User: The target is an Rv3235 family protein from Cellulomonadaceae, possibly a single domain: MAWAPRPVATAAPEPLTDPGDLARAIVVTAVEVLAGARPLGQLVRWLTPELHEHLADRRAAIGPVAGTVRRASARRATVCRVSDDVAEVTVVVHDGRAVRAAAVRLEVHRRRWRASVLEIY

The starting binder is a nanobody: QVQLQESGGGLVQAGGSLRLSCAASGRTISDYDMGWFRQAPGKEREFVAAIRWDGRFTKYVDSVKGRFTISRDNSKNTVYLEMNSLKPEDTAVYYCGAATISDEDKITESQFNYWGQGTQVTVSS

The two are predicted to dock like this:
């Protein structure tokens, strides 16, 4: 397990989350945000400010979304560790209507992963 | 940031019921998916139940389906776990967690940003 709560560690940082598991969750959440099924503010802690702004712009450009919004589901994630501080992850996600590919770049910031790139094709 | 405090644990006979509460402070839980995990001695923490921020979707581990019910009351900033038909296998420390991201097909501890300190549930035969 890559992550566990630590009741007594006063100086030791928590281990980094598995980048594949994190990327899956970020992508599913982002797809639902873009579809109008989740508030964008849920992602703010997981994105660079620049990516958050780009996602807000993309949501606005899509406009109102008609039809039934279903939950998104991640099918798989493929992780490429570029370095100890950078991971690039491809996620296969079903957005409620079709299977999509997503590309995520995760970068370590203050000992936590943060997404700096998110592209959904 | 949100702080979470579980309560309602205790000792109960098999077949009995308990209601766990998870009171949040610092921020409203209205923006968070909420969940319960449990950890028995010598075992890894396992997922029990989750409820979406808007309350419209819930998920349970198979072993508790039909017996446990997760709910949320955003006006009280509290999440509940109603546990019925309790079995000795349910004995564990139960933890409440709050998450801002979701993968309902693979619910993991890494999705949860905030945790309580846990409440002990002991089910005797």

Numbering runs sequentially along each chain, with no antibody scheme. Where is the site?

Model: It centers on the target's helical residues D21, R24, A25, I26, T29, Q42, R45 and W46, plus loop residues R38 and R71. The binder's CDR3 makes most of the contacts, while CDR1 and CDR2 meet target R38. All structures and binding effects here are computed predictions, not measurements.

User: Which direction does affinity move with D103L and K106R in CDR3?

Model: Downward, by prediction. Binder D103 and K106 form salt bridges with target R24 and D21, and the variant has no reliable pose. Leucine gives up a charge and arginine reshapes one, so either could be responsible. The starting design remains the current lead.

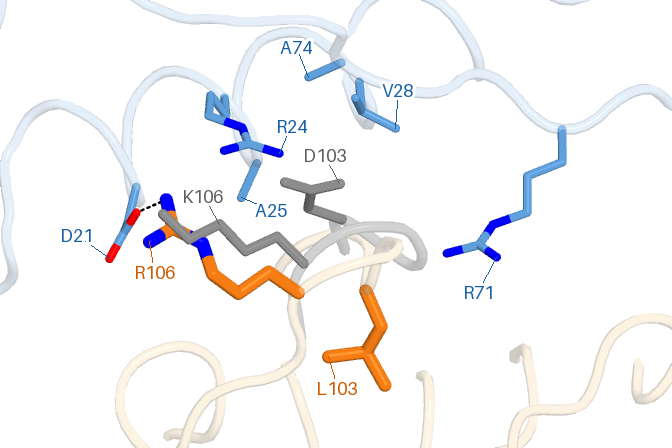
D103L and K106R near target D21, R24 and A25, with old side chains gray, new ones orange and target residues blue. In every panel, a dashed line is a polar contact in that particular model; the discussion ignores those that don't recur across predictions.

User: Should S102F, E104D and S110D in CDR3 be avoided?

Model: No, together they boost predicted binding and give the new current lead. Binder F102 keeps the backbone hydrogen bond to target T29, the shorter D104 still pairs with target R71, and D110 still rests against target T17. Binder T100 loses its contacts with target Q42. Nothing here explains the gain or singles out one replacement.

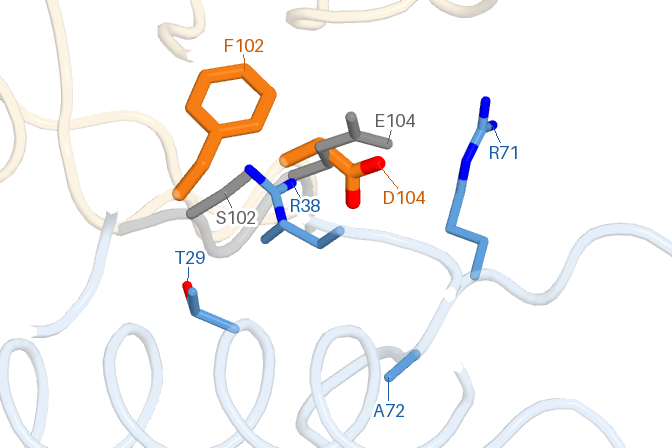
S102F and E104D with target T29, R38 and R71.

User: Were the binder to carry R52G in CDR2 and I101F in CDR3, how would it fare?

Model: Likely far worse than the current lead. Binder R52 pairs with target E32, though it lies near the like charges of R38 and R71. Binder I101 nestles among target A25, I26, T29 and W46. Glycine removes a salt bridge and phenylalanine may crowd that hydrophobic patch, but no dependable pose emerges to confirm either.

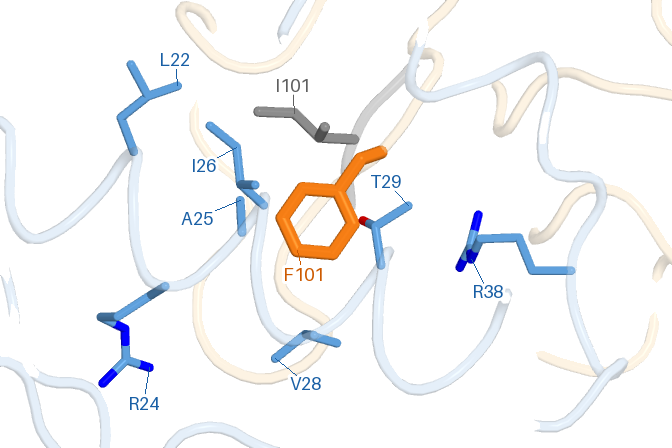
I101F overlaid on the earlier pose, near target A25, I26 and T29.

User: Which way does affinity go with D33H in CDR1?

Model: Sharply downward, in the prediction. Binder D33 forms a salt bridge with target R38. Histidine drops the negative charge and adds a bulky ring, and either might be why the variant cannot be placed reliably.

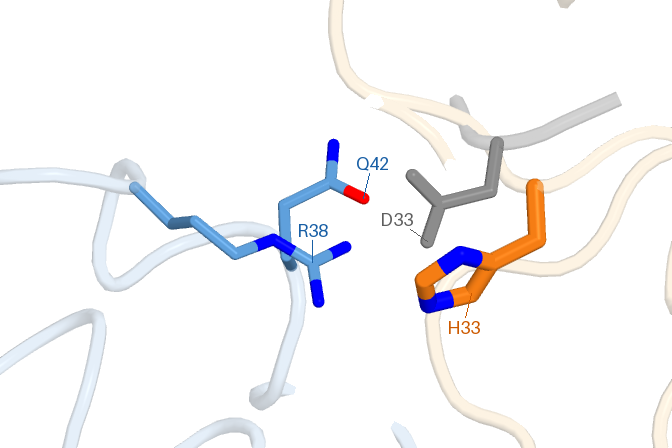
D33H beside target R38 and Q42.

User: Should T100N in CDR3 be avoided?

Model: Yes, predicted binding drops steeply. Binder T100 lies against target R45 and hydrogen-bonds to W46. Asparagine is polar too, but its longer reach and different shape probably suit this spot poorly. Its pose is uncertain.

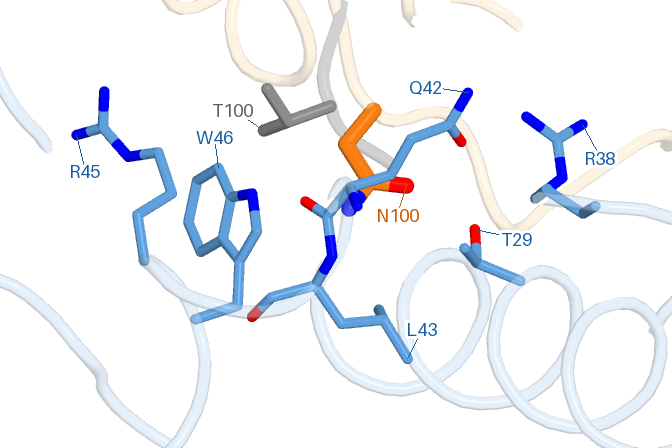
T100N overlaid on the earlier pose, near target Q42, R45 and W46.

User: How would the binder fare with K106G in CDR3?

Model: Likely far worse than the current lead. Binder K106 both touches target D21 and pairs with its charge. Glycine can do neither and may loosen the loop, and no clear binding arrangement emerges. This lone replacement suggests that the lysine matters.

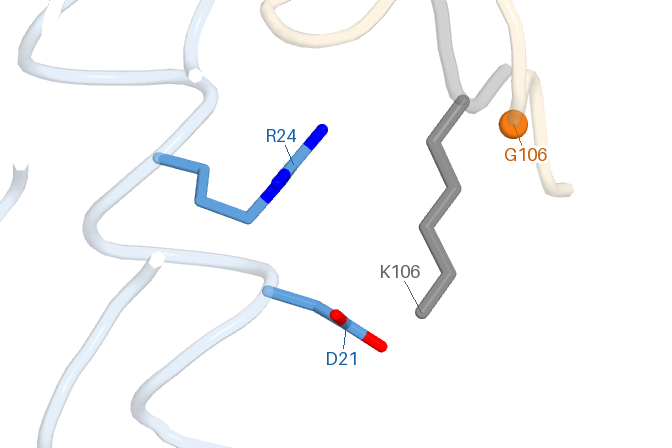
K106G overlaid on the earlier pose, beside target D21 and R24.

User: Where does affinity move with F57E in CDR2 and N113I in CDR3?

Model: Far downward, as modelled. Binder F57 leans on target R71, and binder N113 on target R45. The replacements remove an aromatic face and a polar amide, but with an unresolved pose and simultaneous changes, the cause stays open.

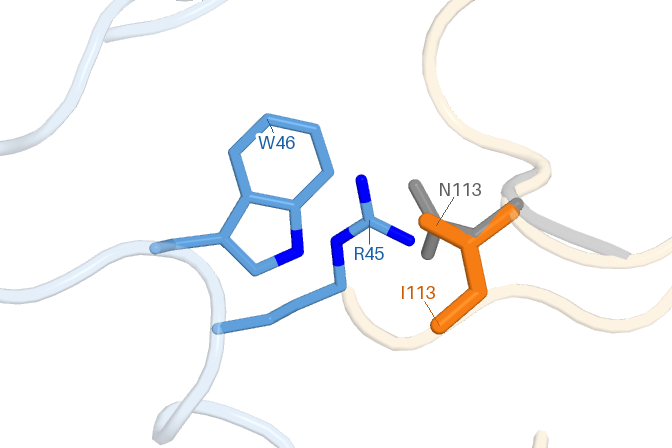
N113I overlaid on the earlier pose, beside target R45 and W46.

User: Is F102T in CDR3 one to avoid?

Model: Yes, computed binding drops. The binder adopts a different pose, with this residue's backbone hydrogen-bonding to target R38 instead of T29. Although that bond needs no particular side chain, phenylalanine may help hold the loop in position.

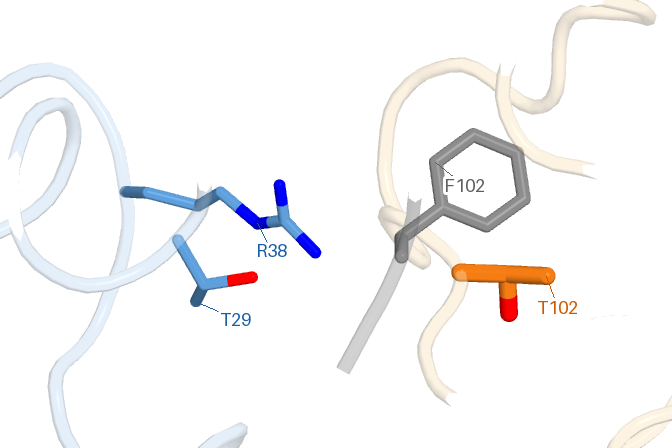
F102T with target T29 and R38.

User: Were the binder to carry F57V and I101F, how would it compare?

Model: Likely far worse than the current lead, and without a trustworthy pose. Valine shrinks the side chain lying against target R71, while phenylalanine enlarges the one facing target A25, I26, T29 and W46. Both rounds containing I101F fare badly, which hints at crowding, though neither isolates it.

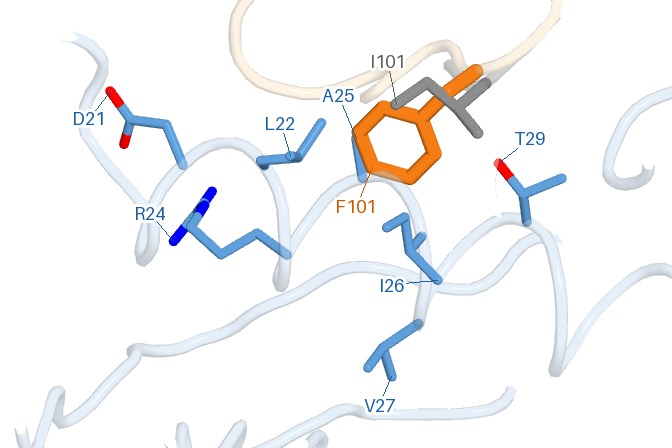
I101F overlaid on the earlier pose, near target L22, A25, I26 and T29.

User: Which direction does affinity take with R56Q in CDR2?

Model: Predicted affinity stays about level. Binder R56 only grazes target V69, and glutamine makes no lasting contact, so the position seems peripheral. Binder Q117 picks up a contact with target A2, to no evident benefit. The current lead is unchanged.

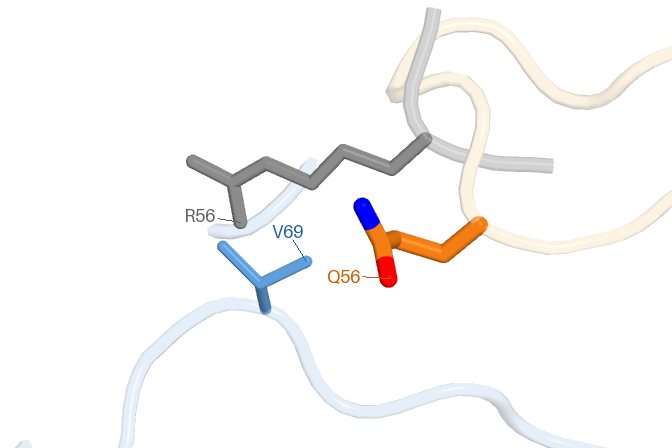
R56Q near target V69.

User: Should I101L and F102W in CDR3 be avoided?

Model: As a pair, yes, since predicted binding falls. Binder L101 touches the same target residues as isoleucine, and W102 keeps the backbone bond to target T29 while adding contact with R38. The contacts do not explain the loss, though a subtler mismatch in shape might.

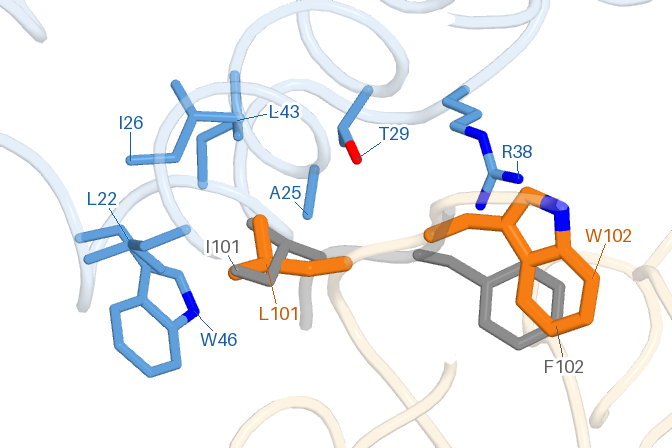
I101L and F102W among target A25, I26, T29, R38 and W46.

User: How would a binder with Q111P in CDR3 fare?

Model: Likely far worse than the current lead. Binder Q111 rests on target A25. Proline restricts the backbone and removes its hydrogen-bond donor, so it may distort the loop, although the pose is too uncertain to show this.

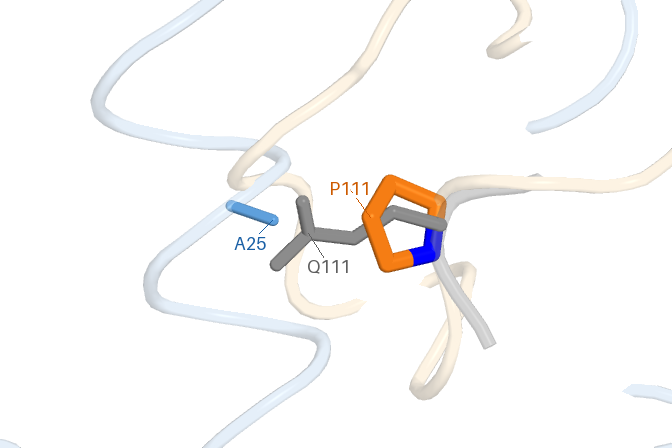
Q111P overlaid on the earlier pose, beside target A25.

User: Which way does affinity move with I101L, F102E and D105H in CDR3?

Model: Steeply downward, by prediction, with no credible pose. Binder I101 fills the hydrophobic patch, F102 bonds to target T29, and D105 just brushes target R24, S73 and A74. A new charge beside the patch could be costly, but these effects cannot be separated.

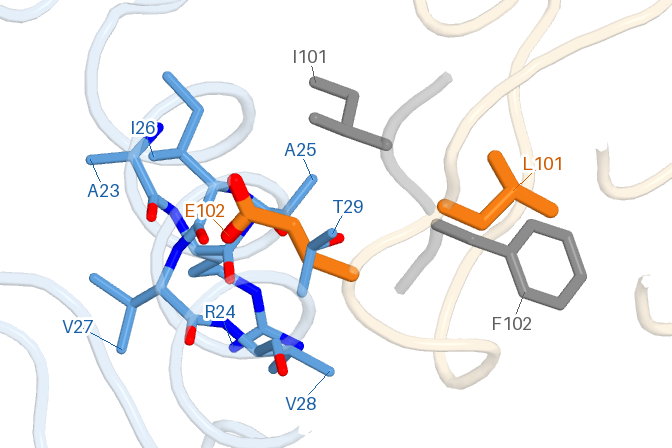
I101L and F102E overlaid on the earlier pose, near target A25, I26 and T29.

User: Should D33E in CDR1, with I101R and D104A in CDR3, be avoided?

Model: Yes, modelled binding drops heavily and no settled pose appears. Glutamate lengthens the partner of target R38, arginine brings charge into the hydrophobic patch, and alanine removes the salt bridge to target R71. Any of these could contribute.

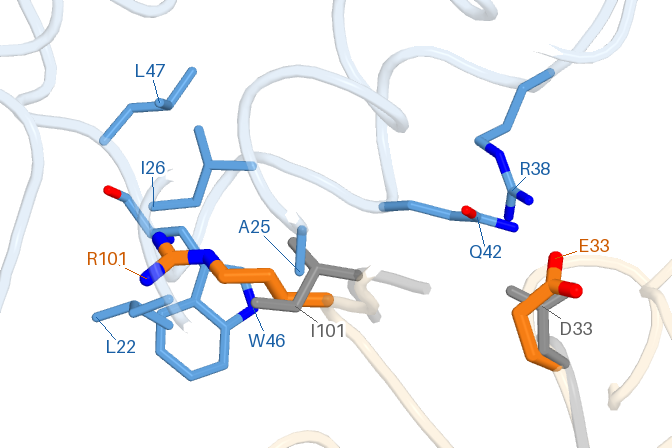
I101R and D33E overlaid on the earlier pose, near target A25, I26, R38 and W46.

User: Were the binder to carry D110G in CDR3, how would it do?

Model: Likely better, and it becomes the current lead. Binder D110 sits against target T17, whereas glycine only skims T17 and W46. Elsewhere, binder I101 gains contact with target L22, and binder Y114 hydrogen-bonds to target R45. Shedding the side chain may let the loop settle more closely.

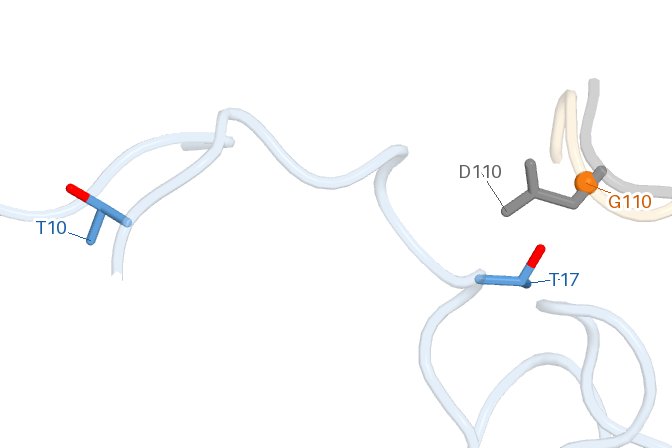
D110G near target T10 and T17.

User: Where does affinity go with N113E in CDR3?

Model: Essentially nowhere, in the prediction. Binder N113 touches target R45 and W46, while glutamate forms a salt bridge with R45 but leaves W46. The gain and loss may cancel, and the current lead keeps asparagine.

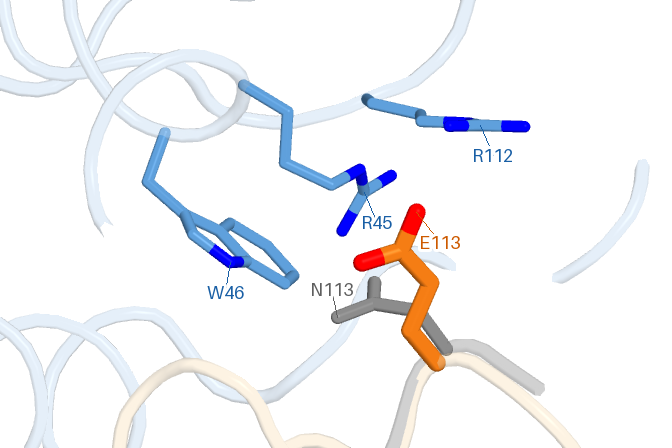
N113E with target R45, W46 and R112.

User: Should D33S in CDR1 and Q111M in CDR3 be avoided?

Model: No, they greatly boost predicted binding and give the new current lead. Binder S33 gives up the salt bridge to target R38, and M111 offers target A25 a more hydrophobic partner. The pose shifts: binder D31 moves its backbone hydrogen bond from target Q42 to R38, and binder T100 bonds to both. Binder R52 loses its pairing with target E32 but escapes the like charge of R38.

The salt bridge at binder position 33 is thus dispensable here. Serine may leave room that histidine and glutamate do not, though neither replacement in this round can be credited alone.

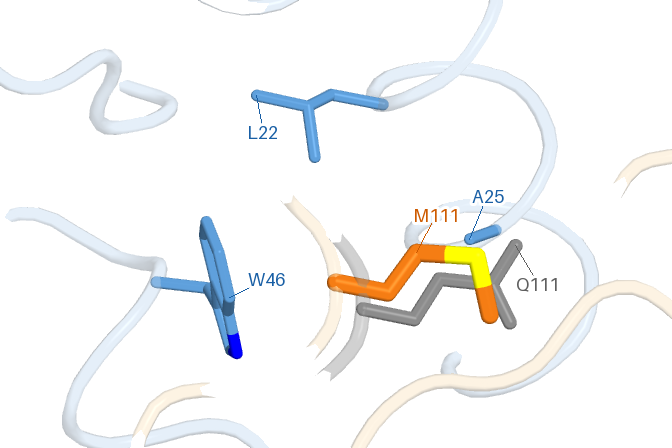
Q111M near target L22, A25 and W46.

User: Which design is best overall?

Model: That last one, predicted to bind far better than the start, with a confidently modelled interface. It carries D33S, S102F, E104D, S110G and Q111M: QVQLQESGGGLVQAGGSLRLSCAASGRTISDYSMGWFRQAPGKEREFVAAIRWDGRFTKYVDSVKGRFTISRDNSKNTVYLEMNSLKPEDTAVYYCGAATIFDDDKITEGMFNYWGQGTQVTVSS

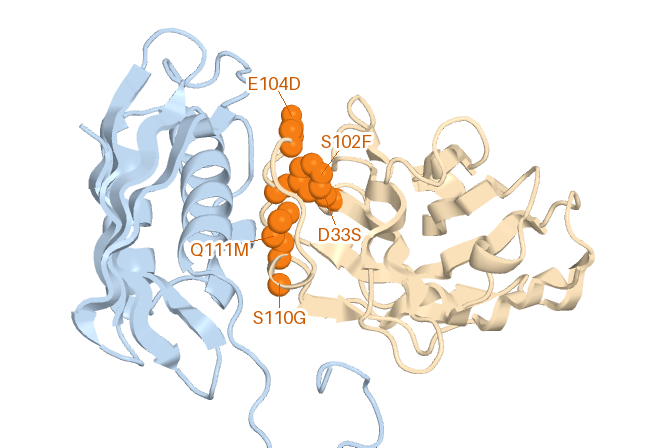
The final complex, with the target pale blue, the binder pale orange and changed side chains as orange spheres.

User: What does this target want from a binder?

Model: The predictions favor an interface carried by CDR3, with a hydrophobic center and complementary charges around it. Binder I101 fills the patch formed by target A25, I26, T29 and W46, with M111 also against A25. Binder T100 supplies a compact polar side chain that bonds to target Q42 and W46, while F102 bonds through its backbone to target T29. At the rim, the acidic D103 and D104 meet target R24 and R71, and the basic K106 meets target D21. Binder N113 and Y114 hydrogen-bond to target W46 and R45, and binder D31 and W53 engage target R38.

They also favor glycine at binder position 110 and, alongside M111, serine at 33. They disfavor histidine at 33, asparagine at 100, threonine at 102, glycine at 106 and proline at 111. Every variant replacing I101 also fares worse, though always with other changes. An added salt bridge alone is no guarantee of better predicted binding.